The target is inosine triphosphate pyrophosphatase from Cryptococcus neoformans var. neoformans serotype D.

Target sequence: MTSFVFVTGNANKLREVKAILAAGDSGIEVTSQSVDVPELQGTTQEIAIAKCKVAAEKLGTACVTEDTALCFEALNGLPGPYIKDFLANIGHEGLNTLLNGFPTTRATALCTFAYSPGPGEEPILFEGRTEGNIVPARGSKVFGWDPIFQPLEGGGRTYAEMDGEEKNKISHRYRALEKLRAYLSEQAK

Starting minibinder: GKLSEEEYEEREEEIIESKHKAVDELHAEYKASGETAEAYEKQVKKMFKAFKSYLEEMEELNENR

Predicted starting complex, target first:
Amino acid sequence: MTSFVFVTGNANKLREVKAILAAGDSGIEVTSQSVDVPELQGTTQEIAIAKCKVAAEKLGTACVTEDTALCFEALNGLPGPYIKDFLANIGHEGLNTLLNGFPTTRATALCTFAYSPGPGEEPILFEGRTEGNIVPARGSKVFGWDPIFQPLEGGGRTYAEMDGEEKNKISHRYRALEKLRAYLSEQAK
Amino acid sequence: GKLSEEEYEEREEEIIESKHKAVDELHAEYKASGETAEAYEKQVKKMFKAFKSYLEEMEELNENR
Repeated sequence: MTSFVFVTGNANKLREVKAILAAGDSGIEVTSQSVDVPELQGTTQEIAIAKCKVAAEKLGTACVTEDTALCFEALNGLPGPYIKDFLANIGHEGLNTLLNGFPTTRATALCTFAYSPGPGEEPILFEGRTEGNIVPARGSKVFGWDPIFQPLEGGGRTYAEMDGEEKNKISHRYRALEKLRAYLSEQAK
Repeated sequence: GKLSEEEYEEREEEIIESKHKAVDELHAEYKASGETAEAYEKQVKKMFKAFKSYLEEMEELNENR
């Protein structure tokens, strides 16, 4: 039997995770809980591992944490895991303006799920990537940087212009979660 | 004062080039420092300051166009 706590206070993320896991009829039980994890620094992988270890310790049980990065090719992968801070400080327009004069607007959206079987265990990482371009903002601004990210597989639309089902077929989060689901399903055998 | 189109374009290229230099130099520092978590965070902090300076310089330039 497989179950875990998804560490999030974000109802949209929880809804997406549950929908993806339910689609596989995996028998995986997911609950959610918001856990106060200290602000952590480092590369995406280092942040994901450290965050998951702290969360598992506080919860006393198996858990999953999620980290998101947006990596601009022209900026050598920055803002990377700090995209939320950059967005808050310089906005959609600022993020686009940073790319002025560069020959590329290519970016990678990266989702990293970290799974811990329990306290004291080493987390396992599951990464999902979606390639795209940074463009002037289009669509609803409800999801952070979604209005400026135009995935190559989105038919010219930004994430913010896609409905949830279409987005979930090609998104970095879906791709990462599929790897996690496959791993947990294999462990249940 | 008000800038000619040629003066504006020349200054704009200088500001953009300065930002591109900062991107390259800070990445090289990160690699030279062994790509540790501390070096990565340092690159991010310095890059953010360089970007804010760049955005301010572009705003000032456009006010003089």

Every structure and outcome here reflects a computer model's view of the interface, and none is a laboratory measurement.

We begin with three substitutions in the binder, His20Phe, Val23Ile and Tyr54Thr, which together are predicted to be very damaging. Beforehand, His20 and Val23 in helix 1 rest against target Phe102, while His20 and helix 2's Tyr54 hydrogen-bond to the target backbone at Asn100 and Thr97, respectively. Afterward the binder cannot be placed reliably, so we cannot single out a culprit. The starting design remains the parent, the best so far, on which the next round builds.

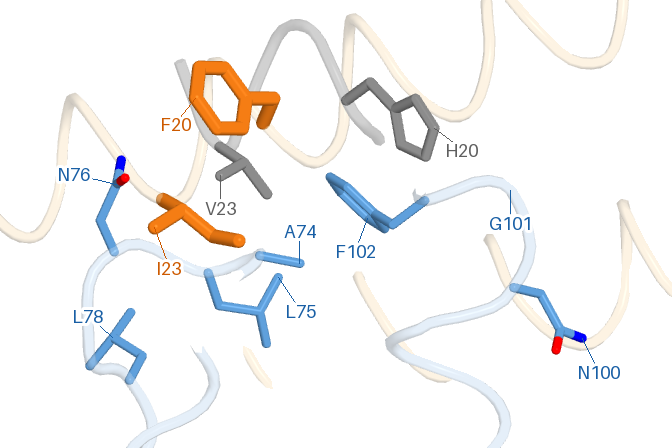
His20Phe and Val23Ile near target Leu75, Asn100 and Phe102, with old side chains gray, new ones orange and target residues blue. Here and below, any dashes link polar atoms that lie close in one sampled model; the text follows the consensus of the predictions, so the two can differ.

Next come Ala37Pro and Glu41Gly, early in helix 2, and the pair is predicted to be helpful. Ala37 only grazes target Glu46, whereas proline settles against it. Gly41 gives up most of the contact with target Gln41, and binder Gln43 eases off target Leu78. Proline often suits the start of a helix and may steady this one, though either substitution could be responsible. Both carry forward.

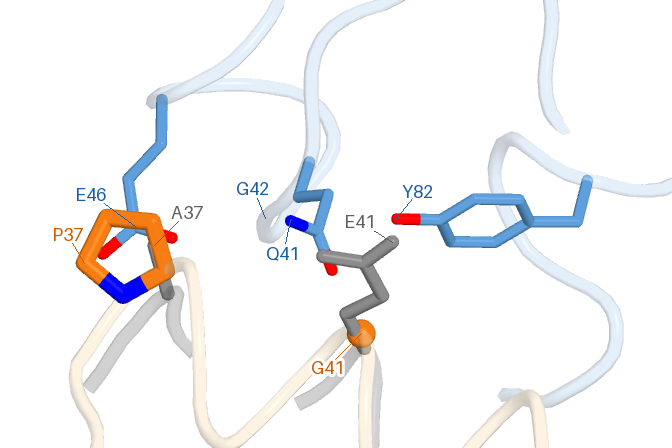
Ala37Pro and Glu41Gly beside target Gln41, Gly42, Glu46 and Tyr82.

His27Tyr with Gln43Leu is predicted to be harmless but no gain. Either ring at binder position 27 lies against target Asn76, and Leu43 loses an already faint touch on target Leu78. Elsewhere, binder Ile16 reaches target Asn100 and Gly101 while binder Val23 leaves target Leu75, perhaps an even trade. We keep the parent.

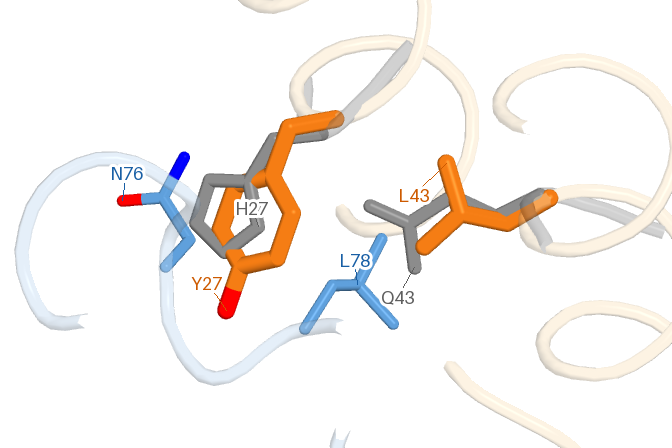
His27Tyr and Gln43Leu with target Asn76 and Leu78.

Round four combines His20Met, His27Tyr and Val44Ala, and the result is superior by the score. Met20 gives up histidine's hydrogen bond but still covers target Gly101 and Phe102, a plausible home for a flexible, nonpolar chain. Tyr27 stays on target Asn76, and Ala44 on target Tyr82. Binder Ile16 and Val23 pick up target Asn100 and Phe102, respectively, and binder Pro37 gains a backbone hydrogen bond with target Gly42. Perhaps the smaller alanine lets helix 2 sit closer, but the credit belongs to the trio, which enters the new parent.

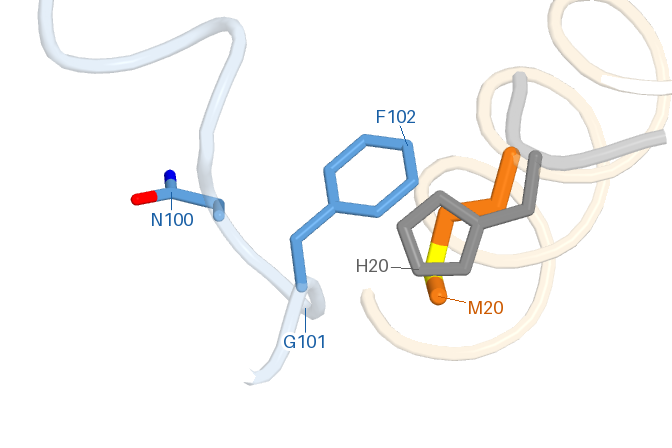
His20Met beside target Asn100, Gly101 and Phe102.

Ile15Leu and Phe51Leu are predicted to be tolerated, leaving things about level. Neither side chain at binder position 15 has a lasting target contact. In helix 2, Phe51 spans target Leu75, Phe86 and Leu98, while leucine reaches only Leu98. The contacts do not explain why that loss costs so little. The parent stands.

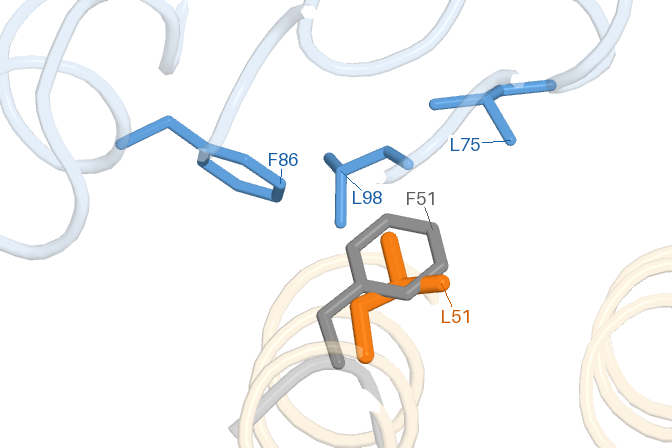
Phe51Leu among target Leu75, Phe86 and Leu98.

Now take Tyr27Ile with Tyr40Lys, a pair predicted to be severely harmful. Ile27 keeps target Asn76 and adds Leu75. But Tyr40 spreads across target Gly42, Thr43, Leu78, Pro81 and Tyr82, and lysine retains only Leu78, adding a hydrogen bond to the Asn76 backbone. Binder Pro37 also loses its hydrogen bond. A slender, charged chain probably cannot replace that broad ring, and neither substitution is kept.

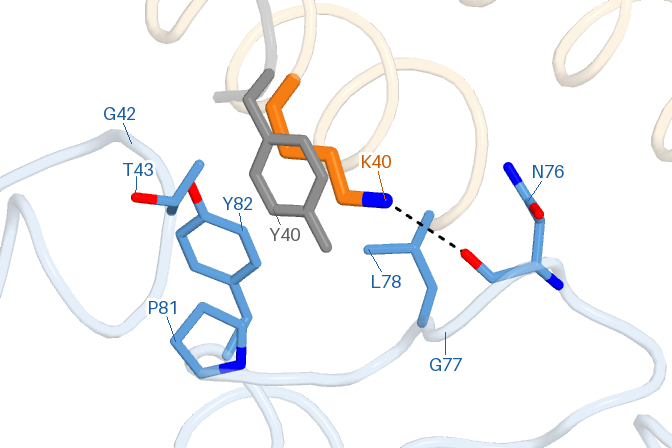
Tyr40Lys amid target Gly42, Thr43, Asn76, Leu78, Pro81 and Tyr82.

Met20Val and Pro37Ala give a design that is inferior by the score. Valine touches target Gly101 and Phe102 as methionine does, but Ala37 loses the hydrogen bond to target Gly42 and merely brushes Glu46. Binder Phe48 also slips off target Ile90. Losing proline is a likely cause, although valine's poor fit in helices could contribute. The parent is unchanged.

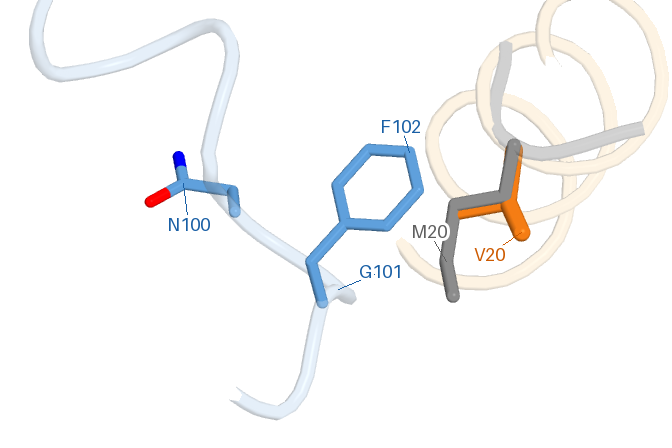
Met20Val next to target Asn100, Gly101 and Phe102.

In round eight, Met20Glu plus Tyr54Phe is predicted to be harmless, without displacing the parent. Glu20 still leans on target Phe102, though no longer on Gly101. Phe54 loses the hydrogen bonds to target Thr97 and Asn100 yet stays against Thr97 and Leu98, which suggests that the ring matters more than its hydroxyl.

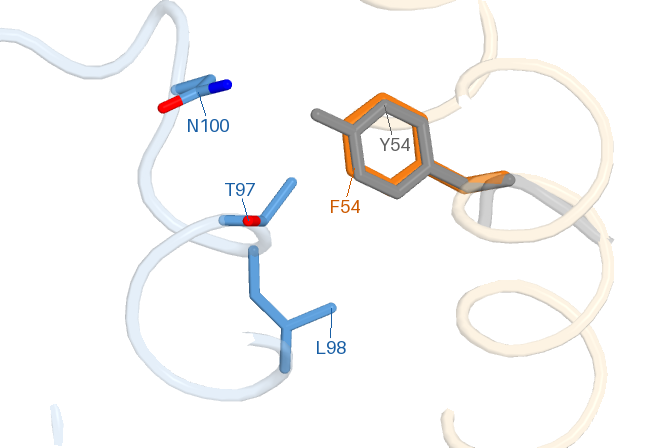
Tyr54Phe with target Thr97, Leu98 and Asn100.

Ile16Asn, Lys19Phe and Phe48Leu come out about level by the score. Binder position 16 shifts from target Asn100 to Gly101. Phe19 forfeits lysine's hydrogen bonds to the target backbone and lies against target Leu98 and Phe102. Leu48 holds target Phe86 and Asn89 but lets go of Ile90. Nearby packing rearranges, and binder Tyr54 loses its hydrogen bond to target Asn100. Gains and losses seem to cancel, and the parent stays.

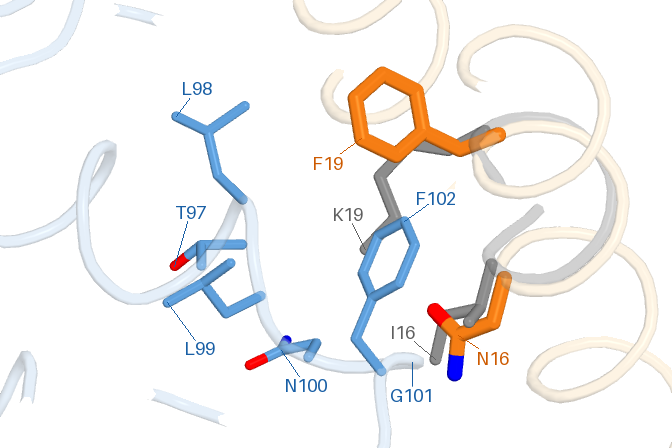
Lys19Phe and Ile16Asn along target residues Thr97 through Phe102.

Tyr40Ala together with Phe48Tyr is predicted to be highly damaging, and is dropped. No dependable bound arrangement emerges, so we can reason only from the old contacts. Alanine removes the ring that sits against target Pro81 and Tyr82, while Tyr48 adds a hydroxyl to a side chain facing target Phe86 and Ile90. Round six makes the missing ring the likelier cause.

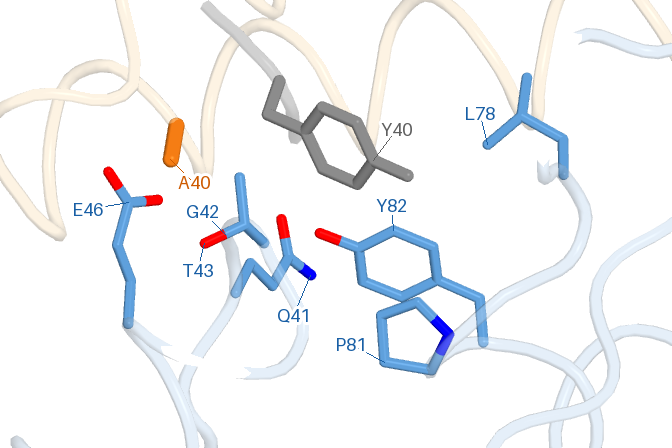
Tyr40Ala with target Gly42, Thr43, Leu78, Pro81 and Tyr82.

With Ser18Gly and Ala44Val, the design is far inferior by the score, and its position on the target becomes uncertain. Ser18 has no stable target contact, but glycine could loosen helix 1. Valine could crowd target Tyr82, where Ala44 rests, yet the starting design docks with Val44, so crowding alone is an incomplete explanation. We discard both.

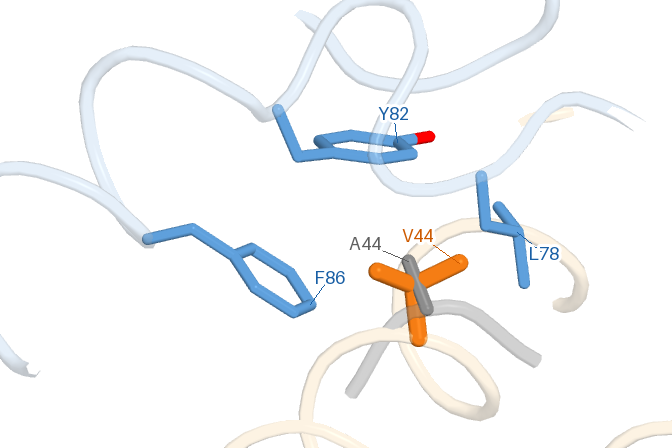
Ala44Val near target Leu78, Tyr82 and Phe86.

Round twelve pairs Lys19Phe with Met20Pro, and this is predicted to be tolerated, with no advantage. Phe19 again swaps hydrogen bonds for contact with target Phe102, while Pro20 keeps methionine's partners, target Gly101 and Phe102. Binder Ile16 leaves target Asn100. Proline usually strains the middle of a helix, and the contacts do not tell us why it passes here. The parent remains.

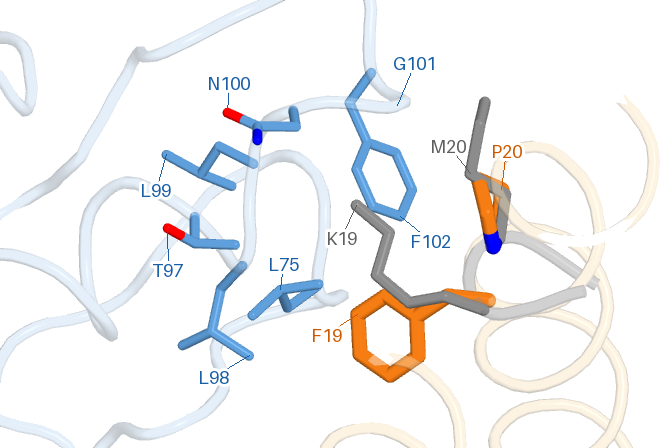
Lys19Phe and Met20Pro beside target Leu98, Asn100, Gly101 and Phe102.

Then we have Tyr40Thr and Gln43Ile, predicted to be very harmful. Both original residues touch target Leu78, and the variant finds no convincing placement, so we set it aside. Lysine, alanine and threonine at binder position 40 have now each accompanied a large setback. None is tested alone, but the pattern points to a need for tyrosine's broad surface.

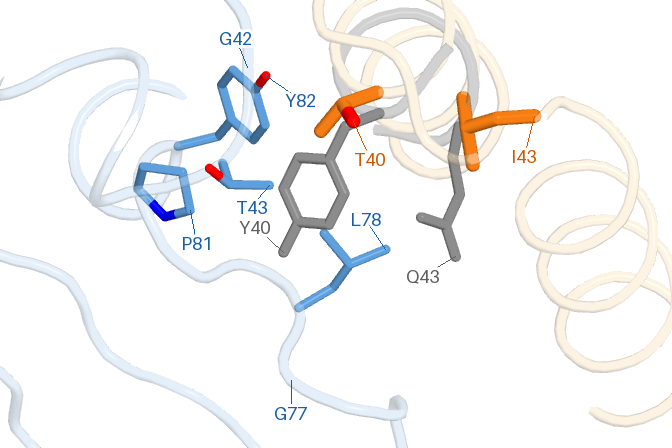
Tyr40Thr and Gln43Ile near target Thr43, Leu78, Pro81 and Tyr82.

Gln43Met with Phe51Leu is predicted to be neutral, and neither carries forward. Methionine takes over glutamine's contact with target Leu78. Leu51 once more keeps target Leu98 while releasing Leu75 and Phe86, so an aromatic ring seems dispensable there in this parent.

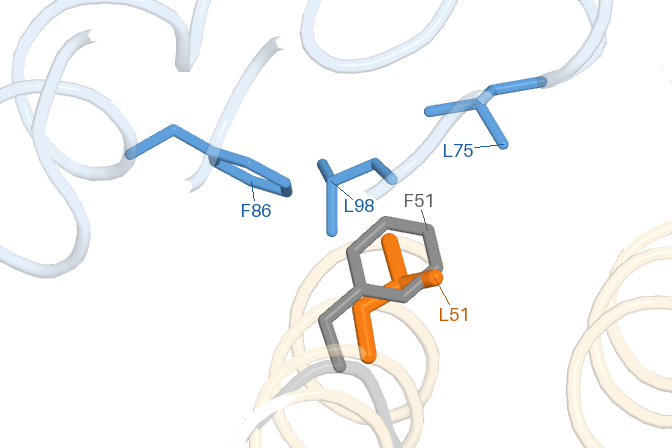
Phe51Leu shown with target Leu75, Phe86 and Leu98.

Lys19Phe and Phe48Leu, now without Ile16Asn, are predicted to be slightly advantageous. Phe19 trades hydrogen bonds to the target backbone for nonpolar packing across target Leu98 and Phe102. Leu48 releases target Ile90, which binder Phe51 takes up as it leaves target Leu75 and Phe86. Binder Met47 gains target Leu75, and binder Ala44 gains target Leu78. This repacking may explain the small gain, and comparison with round nine hints that Ile16 is worth keeping. Both substitutions are adopted.

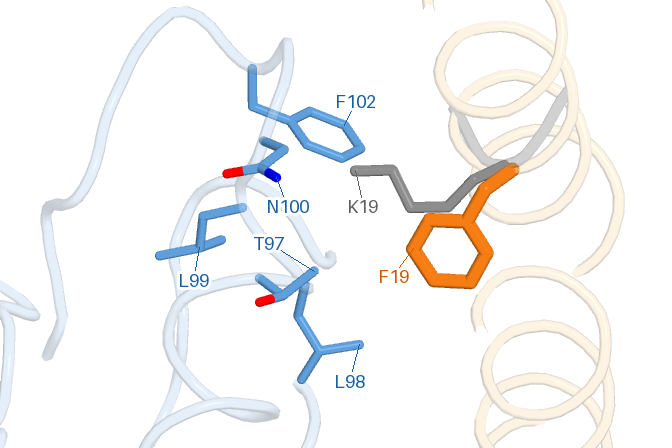
Lys19Phe near target Leu98, Asn100 and Phe102.

That gives the best design overall, carrying Lys19Phe, His20Met, His27Tyr, Ala37Pro, Glu41Gly, Val44Ala and Phe48Leu. It is far superior to the start by the score, and its interface is predicted with confidence.

Final sequence: GKLSEEEYEEREEEIIESFMKAVDELYAEYKASGETPEAYGKQAKKMLKAFKSYLEEMEELNENR

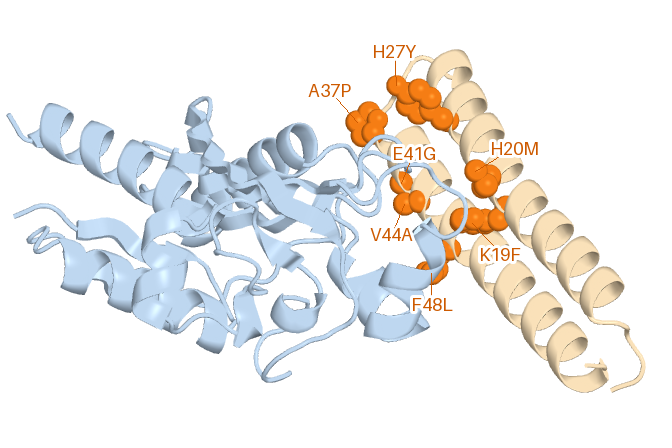
The final complex, with the target pale blue, the binder pale orange and side chains that differ from the start as orange spheres.

So what does this target want? Most clearly, the predictions favor tyrosine at binder position 40, spread over the target loops around Gly42 and Pro81. Nearby, they favor the binder's Pro37 with small residues at 41 and 44, although these are only tested in combinations. They also favor a nonpolar face, built from binder Phe19, Val23, Met47, Leu48 and Phe51, over target Leu75, Phe86, Ile90, Leu98 and Phe102, with an aromatic ring at binder position 54 against target Thr97. Binder position 20 accepts varied side chains, 27 takes histidine or tyrosine, and several hydrogen bonds appear expendable where packing persists. What the predictions discourage is replacing Tyr40 with something small or charged and, less certainly, removing Pro37, losing the ring at 54 or putting glycine within helix 1.